# Design review: a nanobody against an ACT domain-containing protein

The binder covers a mostly greasy surface on the target, an ACT domain-containing protein from Peptoniphilus. Strands supply most of it: Val4, Asn6 and Val8; the run from Val31 to Ile38; Asn43, Ile45 and Ile47; and Lys76 and Met78. Along one side lie the helix residues Glu80, Phe83 and Asn84, followed by a tail containing Met86, Ile88 and Ile89. Polar groups and exposed backbone are scattered among the hydrophobic side chains.

Target sequence: MKAVINIVGKDKVGIVHKSTGLLVKYGINIVDINQTIIDGYFNMIMIVDISKMSGSFDDLIHDYGKLEREIEVKIKVMHEDIFNAMHII

The binder is a nanobody, numbered sequentially along the chain shown rather than by an antibody scheme. In the starting design, CDR1 and CDR2 covered the central strands and the helix, while CDR3 reached the outer strands and the tail.

Starting binder sequence: QVQLVESGGGLVQAGGSLRLSCAASGIPFKLVAMAWYRQDPGKQRALVARILLDVLTKYDDSVKGRFTISRDNAKNTVHLQMNSLKPEDTAVYYCNAFDLQYGRNYWGQGTQVTVSS

Folding the sequences together gives this model.
Amino acid sequence: MKAVINIVGKDKVGIVHKSTGLLVKYGINIVDINQTIIDGYFNMIMIVDISKMSGSFDDLIHDYGKLEREIEVKIKVMHEDIFNAMHII
Amino acid sequence: QVQLVESGGGLVQAGGSLRLSCAASGIPFKLVAMAWYRQDPGKQRALVARILLDVLTKYDDSVKGRFTISRDNAKNTVHLQMNSLKPEDTAVYYCNAFDLQYGRNYWGQGTQVTVSS
């Protein structure tokens, strides 16, 4: 069971540290990660394993929402089921 | 600007194989979901396979075990290896790129796959 986390914003000290710190809080391992700078903005995608996480997925979403506001970035959190059910027309 | 160009389609006998390729340009390739869709006459496009990074994949049940999606990030190319082809696999196949952050879709022109009995 996996989730996708996408973070976009102006490059700031500690974005990676703070975003991965929330994963540690819930005991979530990173499966894959890619990052780059696009038009002067930091962009990162993480695929994480939530199968053994402590707490609820809703709590994780809430905490990323707080982080989004704290460091002024855009964060999207998507459960694997949503990714698997996407239909694009 | 953004271009997705499919190749590798054609006519093949049942039981045969084809490898579809989609070359992407003008897009941050590593940061988008890449997919193959099929379209039958008079129907909406249906997902065949999707890949994000190298690890998150989704296959339609009808193609599991026969088709494999892969991506080559060095060449900005996504592939669909189509094995054990059946007449039912006959369709136009489209490459798709989807930006998860902004919800933008990009489509190729489509490539015809025809499987004869």
């Amino acid at each position: 069971m996996k989730a996708v986390i996408n973070i976009v914003g102006k490059d700031k000290v500690g974005i990676v540290h703070k975003s991965t710190g929330l994963l540690v809080k819930y005991g979530i391992n990173i499966v894959d990660i890619n990052q780059t700078i696009i038009d002067g903005y930091f962009n990162m995608i993480m695929i994480v394993d939530i199968s053994k996480m402590s707490g609820s997925f809703d709590d994780l979403i809430h905490d990323y929402g707080k982080l989004e506001r704290e460091i002024e970035v855009k964060i999207k959190v998507m459960h694997e089921d949503i990714f698997n059910a996407m239909h694009i027309i | 600007q953004v271009q997705l160009v499919e190749s590798g389609g054609g006519l093949v006998q049942a039981g045969g194989s084809l490898r579809l390729s989609c070359a992407a340009s003008g897009i941050p390739f590593k940061l988008v979901a890449m997919a193959w869709y099929r379209q039958d006459p008079g129907k909406q496009r249906a997902l065949v396979a999707r890949i994000l990074l190298d690890v998150l994949t989704k296959y339609d049940d009808s193609v599991k075990g026969r088709f494999t999606i892969s991506r080559d990030n060095a060449k900005n190319t996504v592939h669909l290896q189509m094995n054990s082809l059946k007449p039912e696999d006959t369709a136009v196949y489209y490459c798709n790129a989807f930006d998860l952050q902004y919800g933008r879709n990009y489509w190729g022109q489509g490539t015809q796959v025809t499987v004869s009995s």

All structures, contacts and binding changes described here were computed with a structure prediction model; none was measured in the lab. Each trial was compared with the baseline, the best design at that point.

## Trial 1: Leu56Ile

Leu56 sits in CDR2, where it packed against the target's Ile47, Glu80 and Phe83. The mutation to isoleucine kept the side chain hydrophobic and the same size, but moved its branch closer to the backbone. The design ranked lower, and the baseline was unchanged. Ile56 could not be placed with confidence, so the contacts do not explain the predicted loss; the changed shape may be responsible.

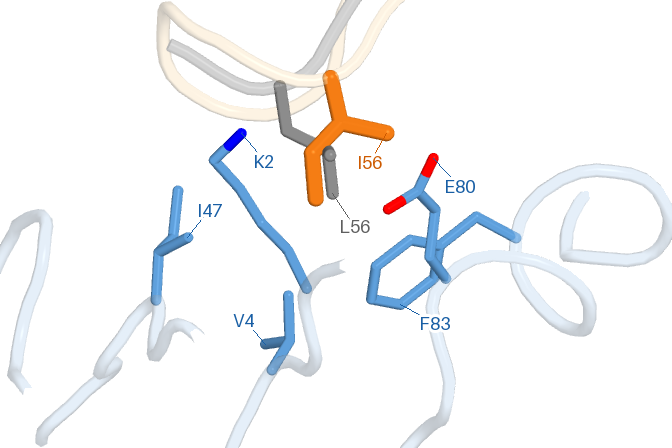
Close-up of Leu56Ile near target residues Ile47, Glu80 and Phe83, with the old side chain in gray, the new one in orange and the target's residues in blue. Throughout, dashed lines are the polar contacts of just the one model drawn; only those that persist from model to model count as bonds in the text.

## Trial 2: Leu31Phe

Leu31, in CDR1, packed against Thr36, Asn43 and Ile45 of the target. Phenylalanine is larger and aromatic. With this mutation the design ranked higher and became the new baseline. Phe31 kept the old contacts and added Asn34, Gln35 and Met44, probably because of its greater size. Elsewhere, the binder's Gln101 gained side-chain hydrogen bonds to the backbone of Asn6 and Lys74, while Val55 lost its contact with Val31.

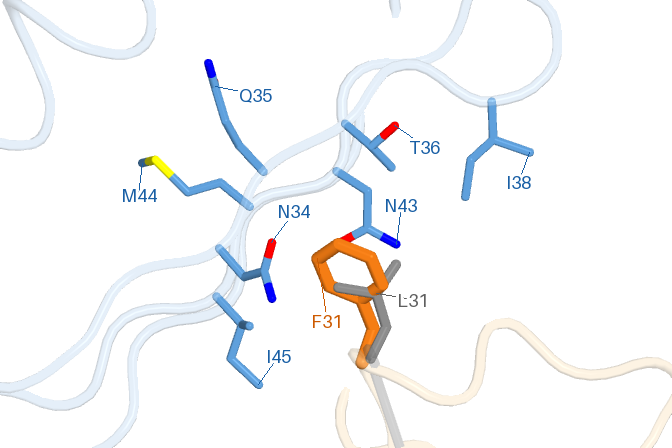
Close-up of Leu31Phe near target residues Asn34, Gln35, Thr36, Asn43, Met44 and Ile45.

## Trial 3: Asn96Arg

Asn96 is a CDR3 residue that only grazed the target's Ile88. Arginine put a longer, positively charged side chain there. The predicted loss was large, and the baseline stood. Arg96 had no reliable position in the model. One plausible reading is that bulk and charge fit poorly beside the greasy tail, but there are no new contacts to confirm it.

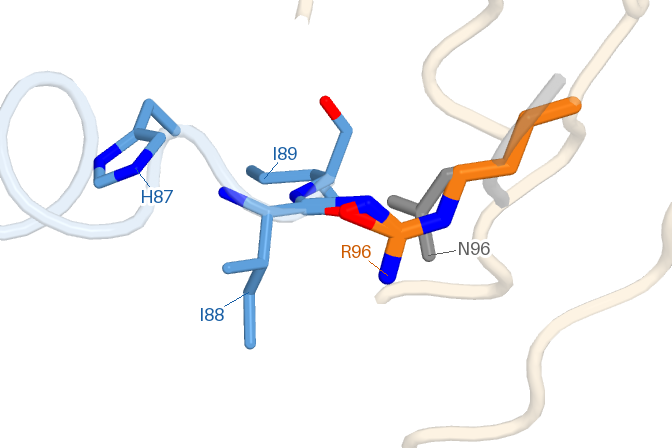
Close-up of Asn96Arg near target residues His87, Ile88 and Ile89.

## Trial 4: Phe31Leu with Gln101Tyr

Two mutations were made together. Phe31 packed against the stretch from Asn34 to Thr36 and against Asn43, Met44 and Ile45. Gln101, in CDR3, used its side chain to hydrogen-bond with Asn6 and with the backbone of Asn6 and Lys74, and also packed on Val8. The pair ranked lower, leaving the baseline in place. Leu31 gave up Gln35 and Met44. Tyr101 still packed on Val8 and Lys74, and its backbone bonded to Lys76, but the links to Asn6 were gone. That loss may have mattered, though the trial cannot separate the two changes.

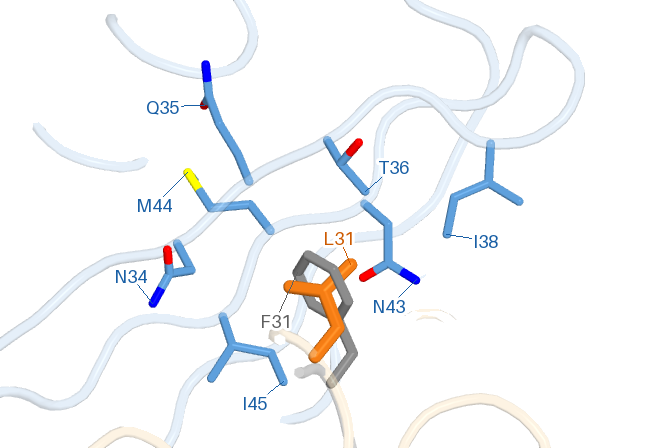
Close-up of Phe31Leu near target residues Asn34, Gln35, Thr36, Asn43, Met44 and Ile45.

## Trial 5: Gln101Ser

Here Gln101, with the same contacts to Asn6, Val8 and Lys74, was replaced alone by the much smaller serine. The prediction was essentially level with the baseline, which was therefore kept. Ser101 hydrogen-bonded to Asn6 through both its side chain and its backbone, but lost the contacts with Val8 and Lys74. Being small and polar, serine may have preserved enough at Asn6 to offset what it gave up.

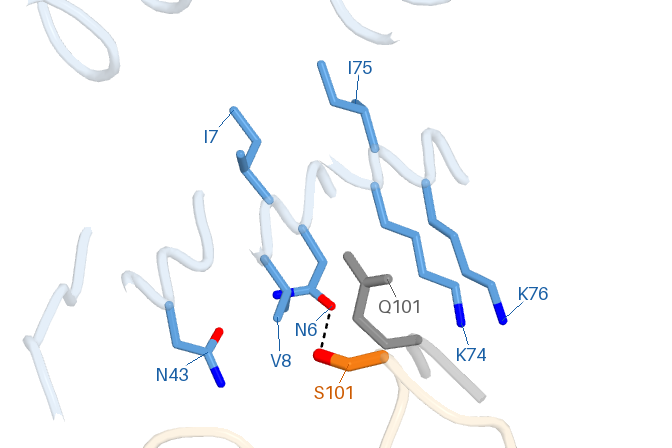
Close-up of Gln101Ser near target residues Asn6, Val8, Asn43, Lys74 and Lys76.

## Trial 6: Val55Leu with Lys58Glu

Both positions are in CDR2. Val55 packed against Asp32 and Ile47, and Lys58 lay against Asn84 on the helix. The mutations enlarged the first side chain and reversed the charge of the second. Together they ranked far lower, so neither was carried forward. The model placed neither new residue confidently. Extra bulk at 55 and negative charge at 58 are both possible causes, and nothing here tells them apart.

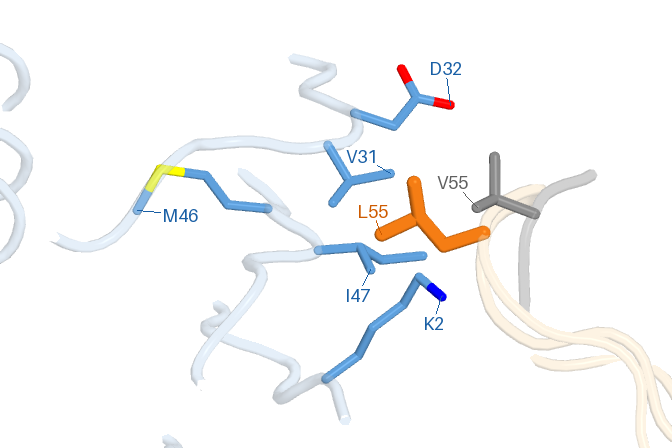
Close-up of Val55Leu, laid onto the earlier design's pose, near target residues Val31, Asp32, Met46 and Ile47.

## Trial 7: Leu56Val

In the baseline, Leu56 packed against Lys2, Glu80 and Phe83 of the target. Valine is also hydrophobic, but shorter. This mutation brought a predicted loss, and the baseline remained. The whole binder settled in a different pose, with Val56 merely brushing Tyr41. The smaller side chain may hold the helix less well, but such a broad shift prevents a residue-by-residue explanation.

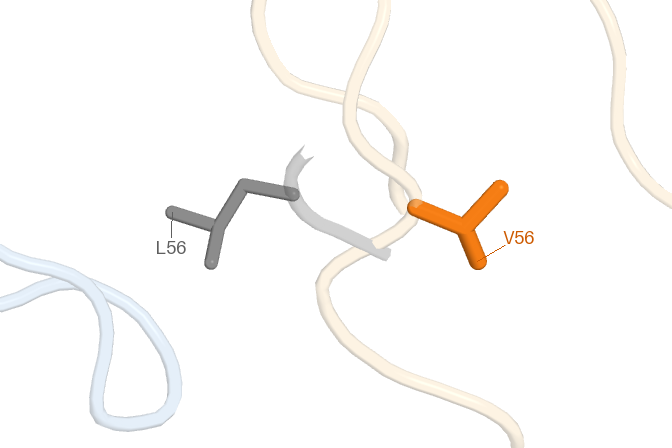
Close-up of Leu56Val, with the old binder laid onto the new pose.

## Trial 8: Leu100Met with Asn105Ile

Both mutations fall in CDR3. Leu100 packed on the target's Met78, and Asn105 on Ile88. The double mutant ranked higher and became the baseline. Met100 now touched Val4 and Lys76 as well as Met78, and Ile105 still packed on Ile88. A long, flexible side chain at 100 and a hydrophobic one at 105 both plausibly suit these neighbors, but the gain belongs to the pair. It came despite Gln101 losing its bond to the backbone of Asn6.

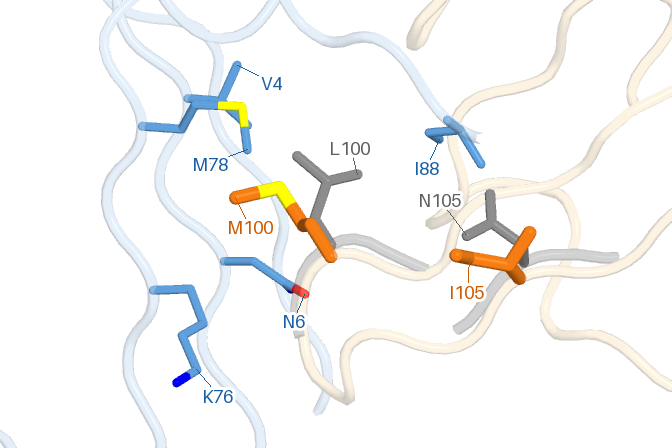
Close-up of Leu100Met and Asn105Ile near target residues Val4, Lys76, Met78 and Ile88.

## Trial 9: Asp54Thr

Asp54, in CDR2, came only marginally into contact with the target's Asp32. Threonine is polar but uncharged. The result was a predicted gain, and Thr54 entered the baseline. The new residue hydrogen-bonded to Asp32 through both its backbone and its side chain. Removing one of two neighboring negative charges probably relieved repulsion. The Lys30 backbone also gained a bond to Asn34, and Leu53 a contact with Met46.

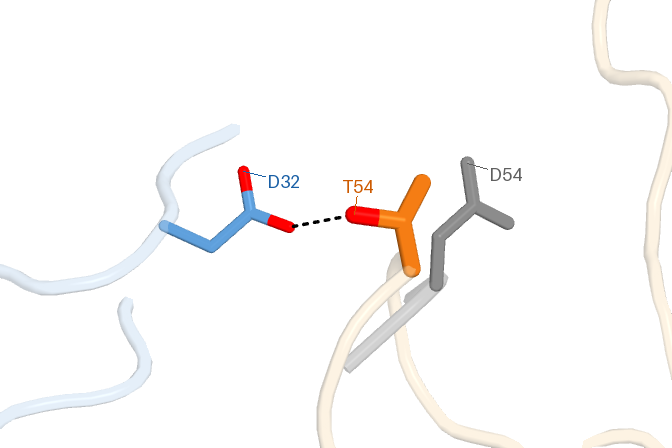
Close-up of Asp54Thr near target residue Asp32.

## Trial 10: Phe31Leu

This trial changed position 31 alone. Phe31 packed on Asn34, Gln35, Thr36, Asn43, Met44 and Ile45. Returning it to leucine ranked lower, so phenylalanine stayed in the baseline. Leu31 lost Gln35 and Met44, consistent with its smaller size. The Lys30 backbone bond to Asn34, Tyr37's packing on Ile88 and Leu53's on Met46 also disappeared, while Met100 gained Phe83.

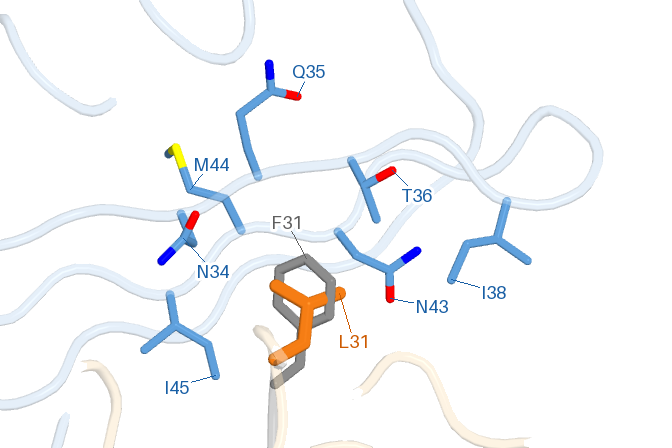
Close-up of Phe31Leu near target residues Asn34, Gln35, Thr36, Asn43, Met44 and Ile45.

## Trial 11: Val32Ala

Val32 belongs to CDR1 but made no steady contact with the target. Alanine trimmed its side chain. The design ranked lower, and the baseline held. Ala32 made no steady contact either, so any effect was indirect: perhaps the smaller residue supports its surroundings less well. Arg50 lost packing on Met86, Leu53 on Met46 and Leu56 on Glu80, whereas Val55 and Met100 gained contacts.

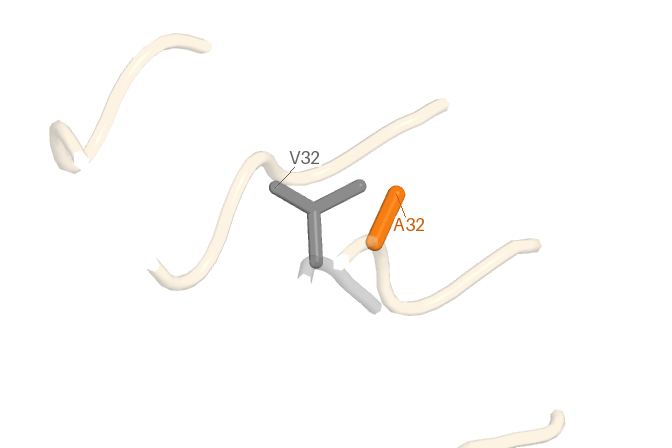
Close-up of Val32Ala, a position with no target residue close by.

## Trial 12: Phe31Asn

The same broad set of contacts around Phe31, from Asn34 to Ile45, was tested with asparagine, a smaller and polar side chain. It ranked far lower, and the baseline was retained. Asn31 hydrogen-bonded to Asn34 and still touched Ile45, but the rest of the packing was lost. One polar bond probably could not repay that hydrophobic contact.

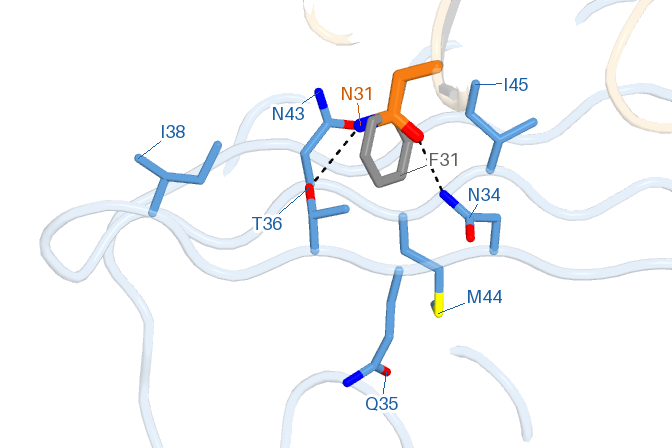
Close-up of Phe31Asn near target residues Asn34, Gln35, Thr36, Asn43, Met44 and Ile45.

## Trial 13: Thr54Val with Tyr102Met

Thr54 bonded to Asp32 through its side chain and backbone; Tyr102, in CDR3, just reached Val8. The two mutations made both side chains nonpolar. A predicted loss followed, and the baseline did not change. Val54 kept only the backbone bond, since its side chain cannot hydrogen-bond, and Met102 had no steady contact. The lost bond at 54 may have contributed, but the double change leaves its share unknown. Arg50 also shifted toward Asn84 and His87.

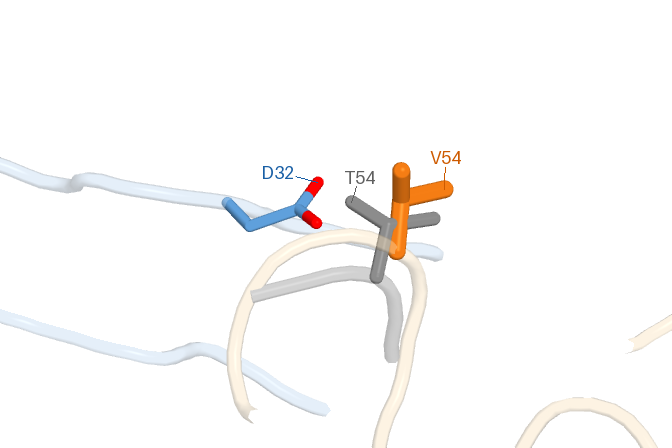
Close-up of Thr54Val near target residue Asp32.

## Trial 14: Lys58Ser

Lys58 packed on the target's Asn84. Serine is far shorter and carries no charge. The design ranked lower, and lysine remained in the baseline. Ser58 scarcely reached Asn84, as its size would suggest. Tyr37's bond to the backbone of Ile88 was also lost, along with packing by Arg50 on Met86 and Leu53 on Met46.

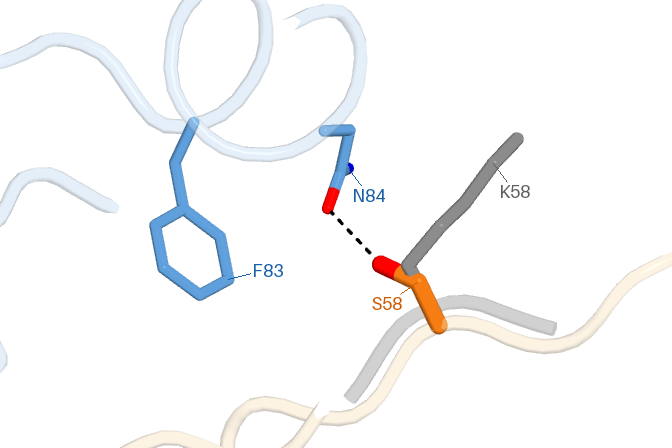
Close-up of Lys58Ser near target residues Phe83 and Asn84.

## Trial 15: Phe31Leu with Gln101Ser

Phe31 still covered Asn34 through Thr36 and Asn43 through Ile45. Gln101 packed on Asn6 and Val8 and hydrogen-bonded to the backbone of Lys74. Both were replaced at once by smaller residues. The pair ranked higher and became the baseline. Leu31 lost only Met44, while Ser101 hydrogen-bonded to Asn6 and Asn43. Leucine alone had ranked lower in Trial 10, and serine alone had made no real difference on an earlier baseline, so the two changes may depend on each other. Val55 and Met100 also gained packing, though Arg50 and Tyr37 each lost some.

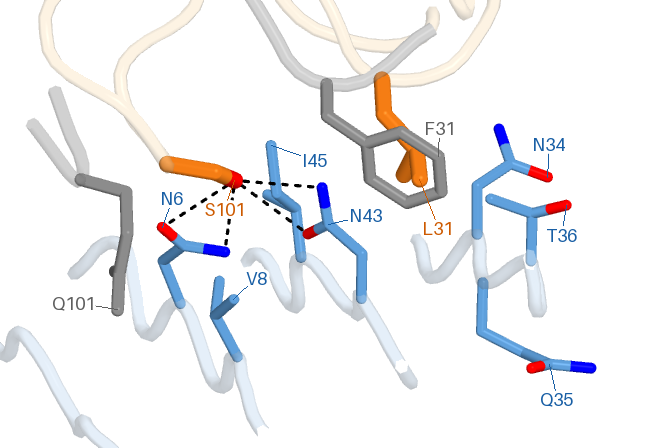
Close-up of Phe31Leu and Gln101Ser near target residues Asn6, Val8, Asn34, Gln35, Thr36, Asn43 and Ile45.

## Trial 16: Ile105Asp

Ile105 packed on Ile88 and Ile89 in the target's tail. Aspartate replaced it with a negatively charged side chain. The design ranked lower, and isoleucine was kept. Asp105 hydrogen-bonded to His87 but no longer packed on either isoleucine, probably a poor exchange in such a greasy spot. Phe98 likewise moved from Ile88 to His87, and Arg50 lost its bond to the backbone of Met86.

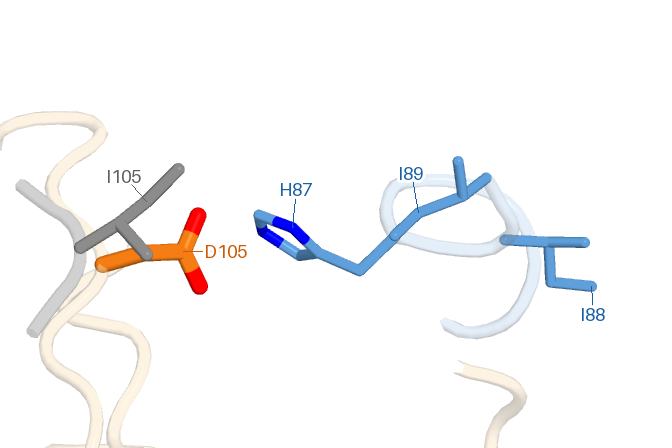
Close-up of Ile105Asp near target residues His87, Ile88 and Ile89.

## The best design and what this target wants

The baseline after Trial 15 was the overall best and ranked far higher than the starting design. It differs from the start by Asp54Thr, Leu100Met, Gln101Ser and Asn105Ile; position 31 is leucine again.

Final binder sequence: QVQLVESGGGLVQAGGSLRLSCAASGIPFKLVAMAWYRQDPGKQRALVARILLTVLTKYDDSVKGRFTISRDNAKNTVHLQMNSLKPEDTAVYYCNAFDMSYGRIYWGQGTQVTVSS

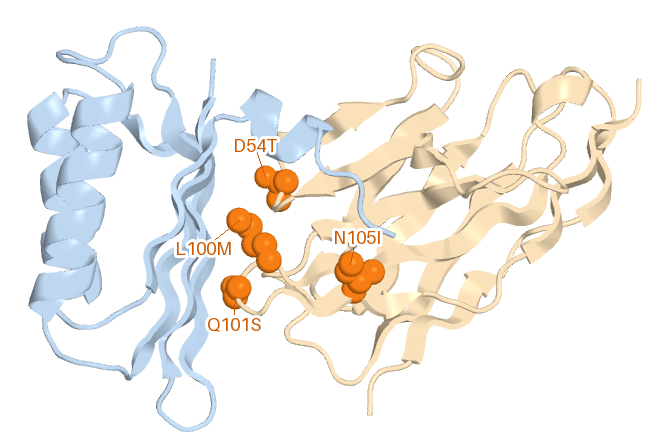
The whole final complex, with the target in pale blue, the binder in pale orange and the side chains that differ from the start as orange spheres.

The predictions favor a hydrophobic core with a few well-placed polar contacts. Position 31 needs a hydrophobic side chain over Thr36, Asn43 and Ile45. Whether leucine or phenylalanine is better appears to depend on the rest of the design, especially residue 101, while asparagine fared badly. At 56, leucine outranked both isoleucine and valine, so even conservative changes there deserve caution.

Near Asp32, position 54 favors uncharged threonine over aspartate. Its side-chain hydrogen bond looks useful, but valine was tested only alongside another mutation. Lysine is the best-supported choice at 58: serine ranked lower, and glutamate failed as part of a pair.

In CDR3, a small polar residue at 101 can reach Asn6 and Asn43, with its benefit seen only in combination. Methionine at 100 looks suitable beside Val4 and Met78, though it was never tested alone. Isoleucine at 105 suits Ile88 and Ile89 better than aspartate does. The predictions also advise against arginine at 96 and against trimming Val32, which seems to matter without steadily touching the target.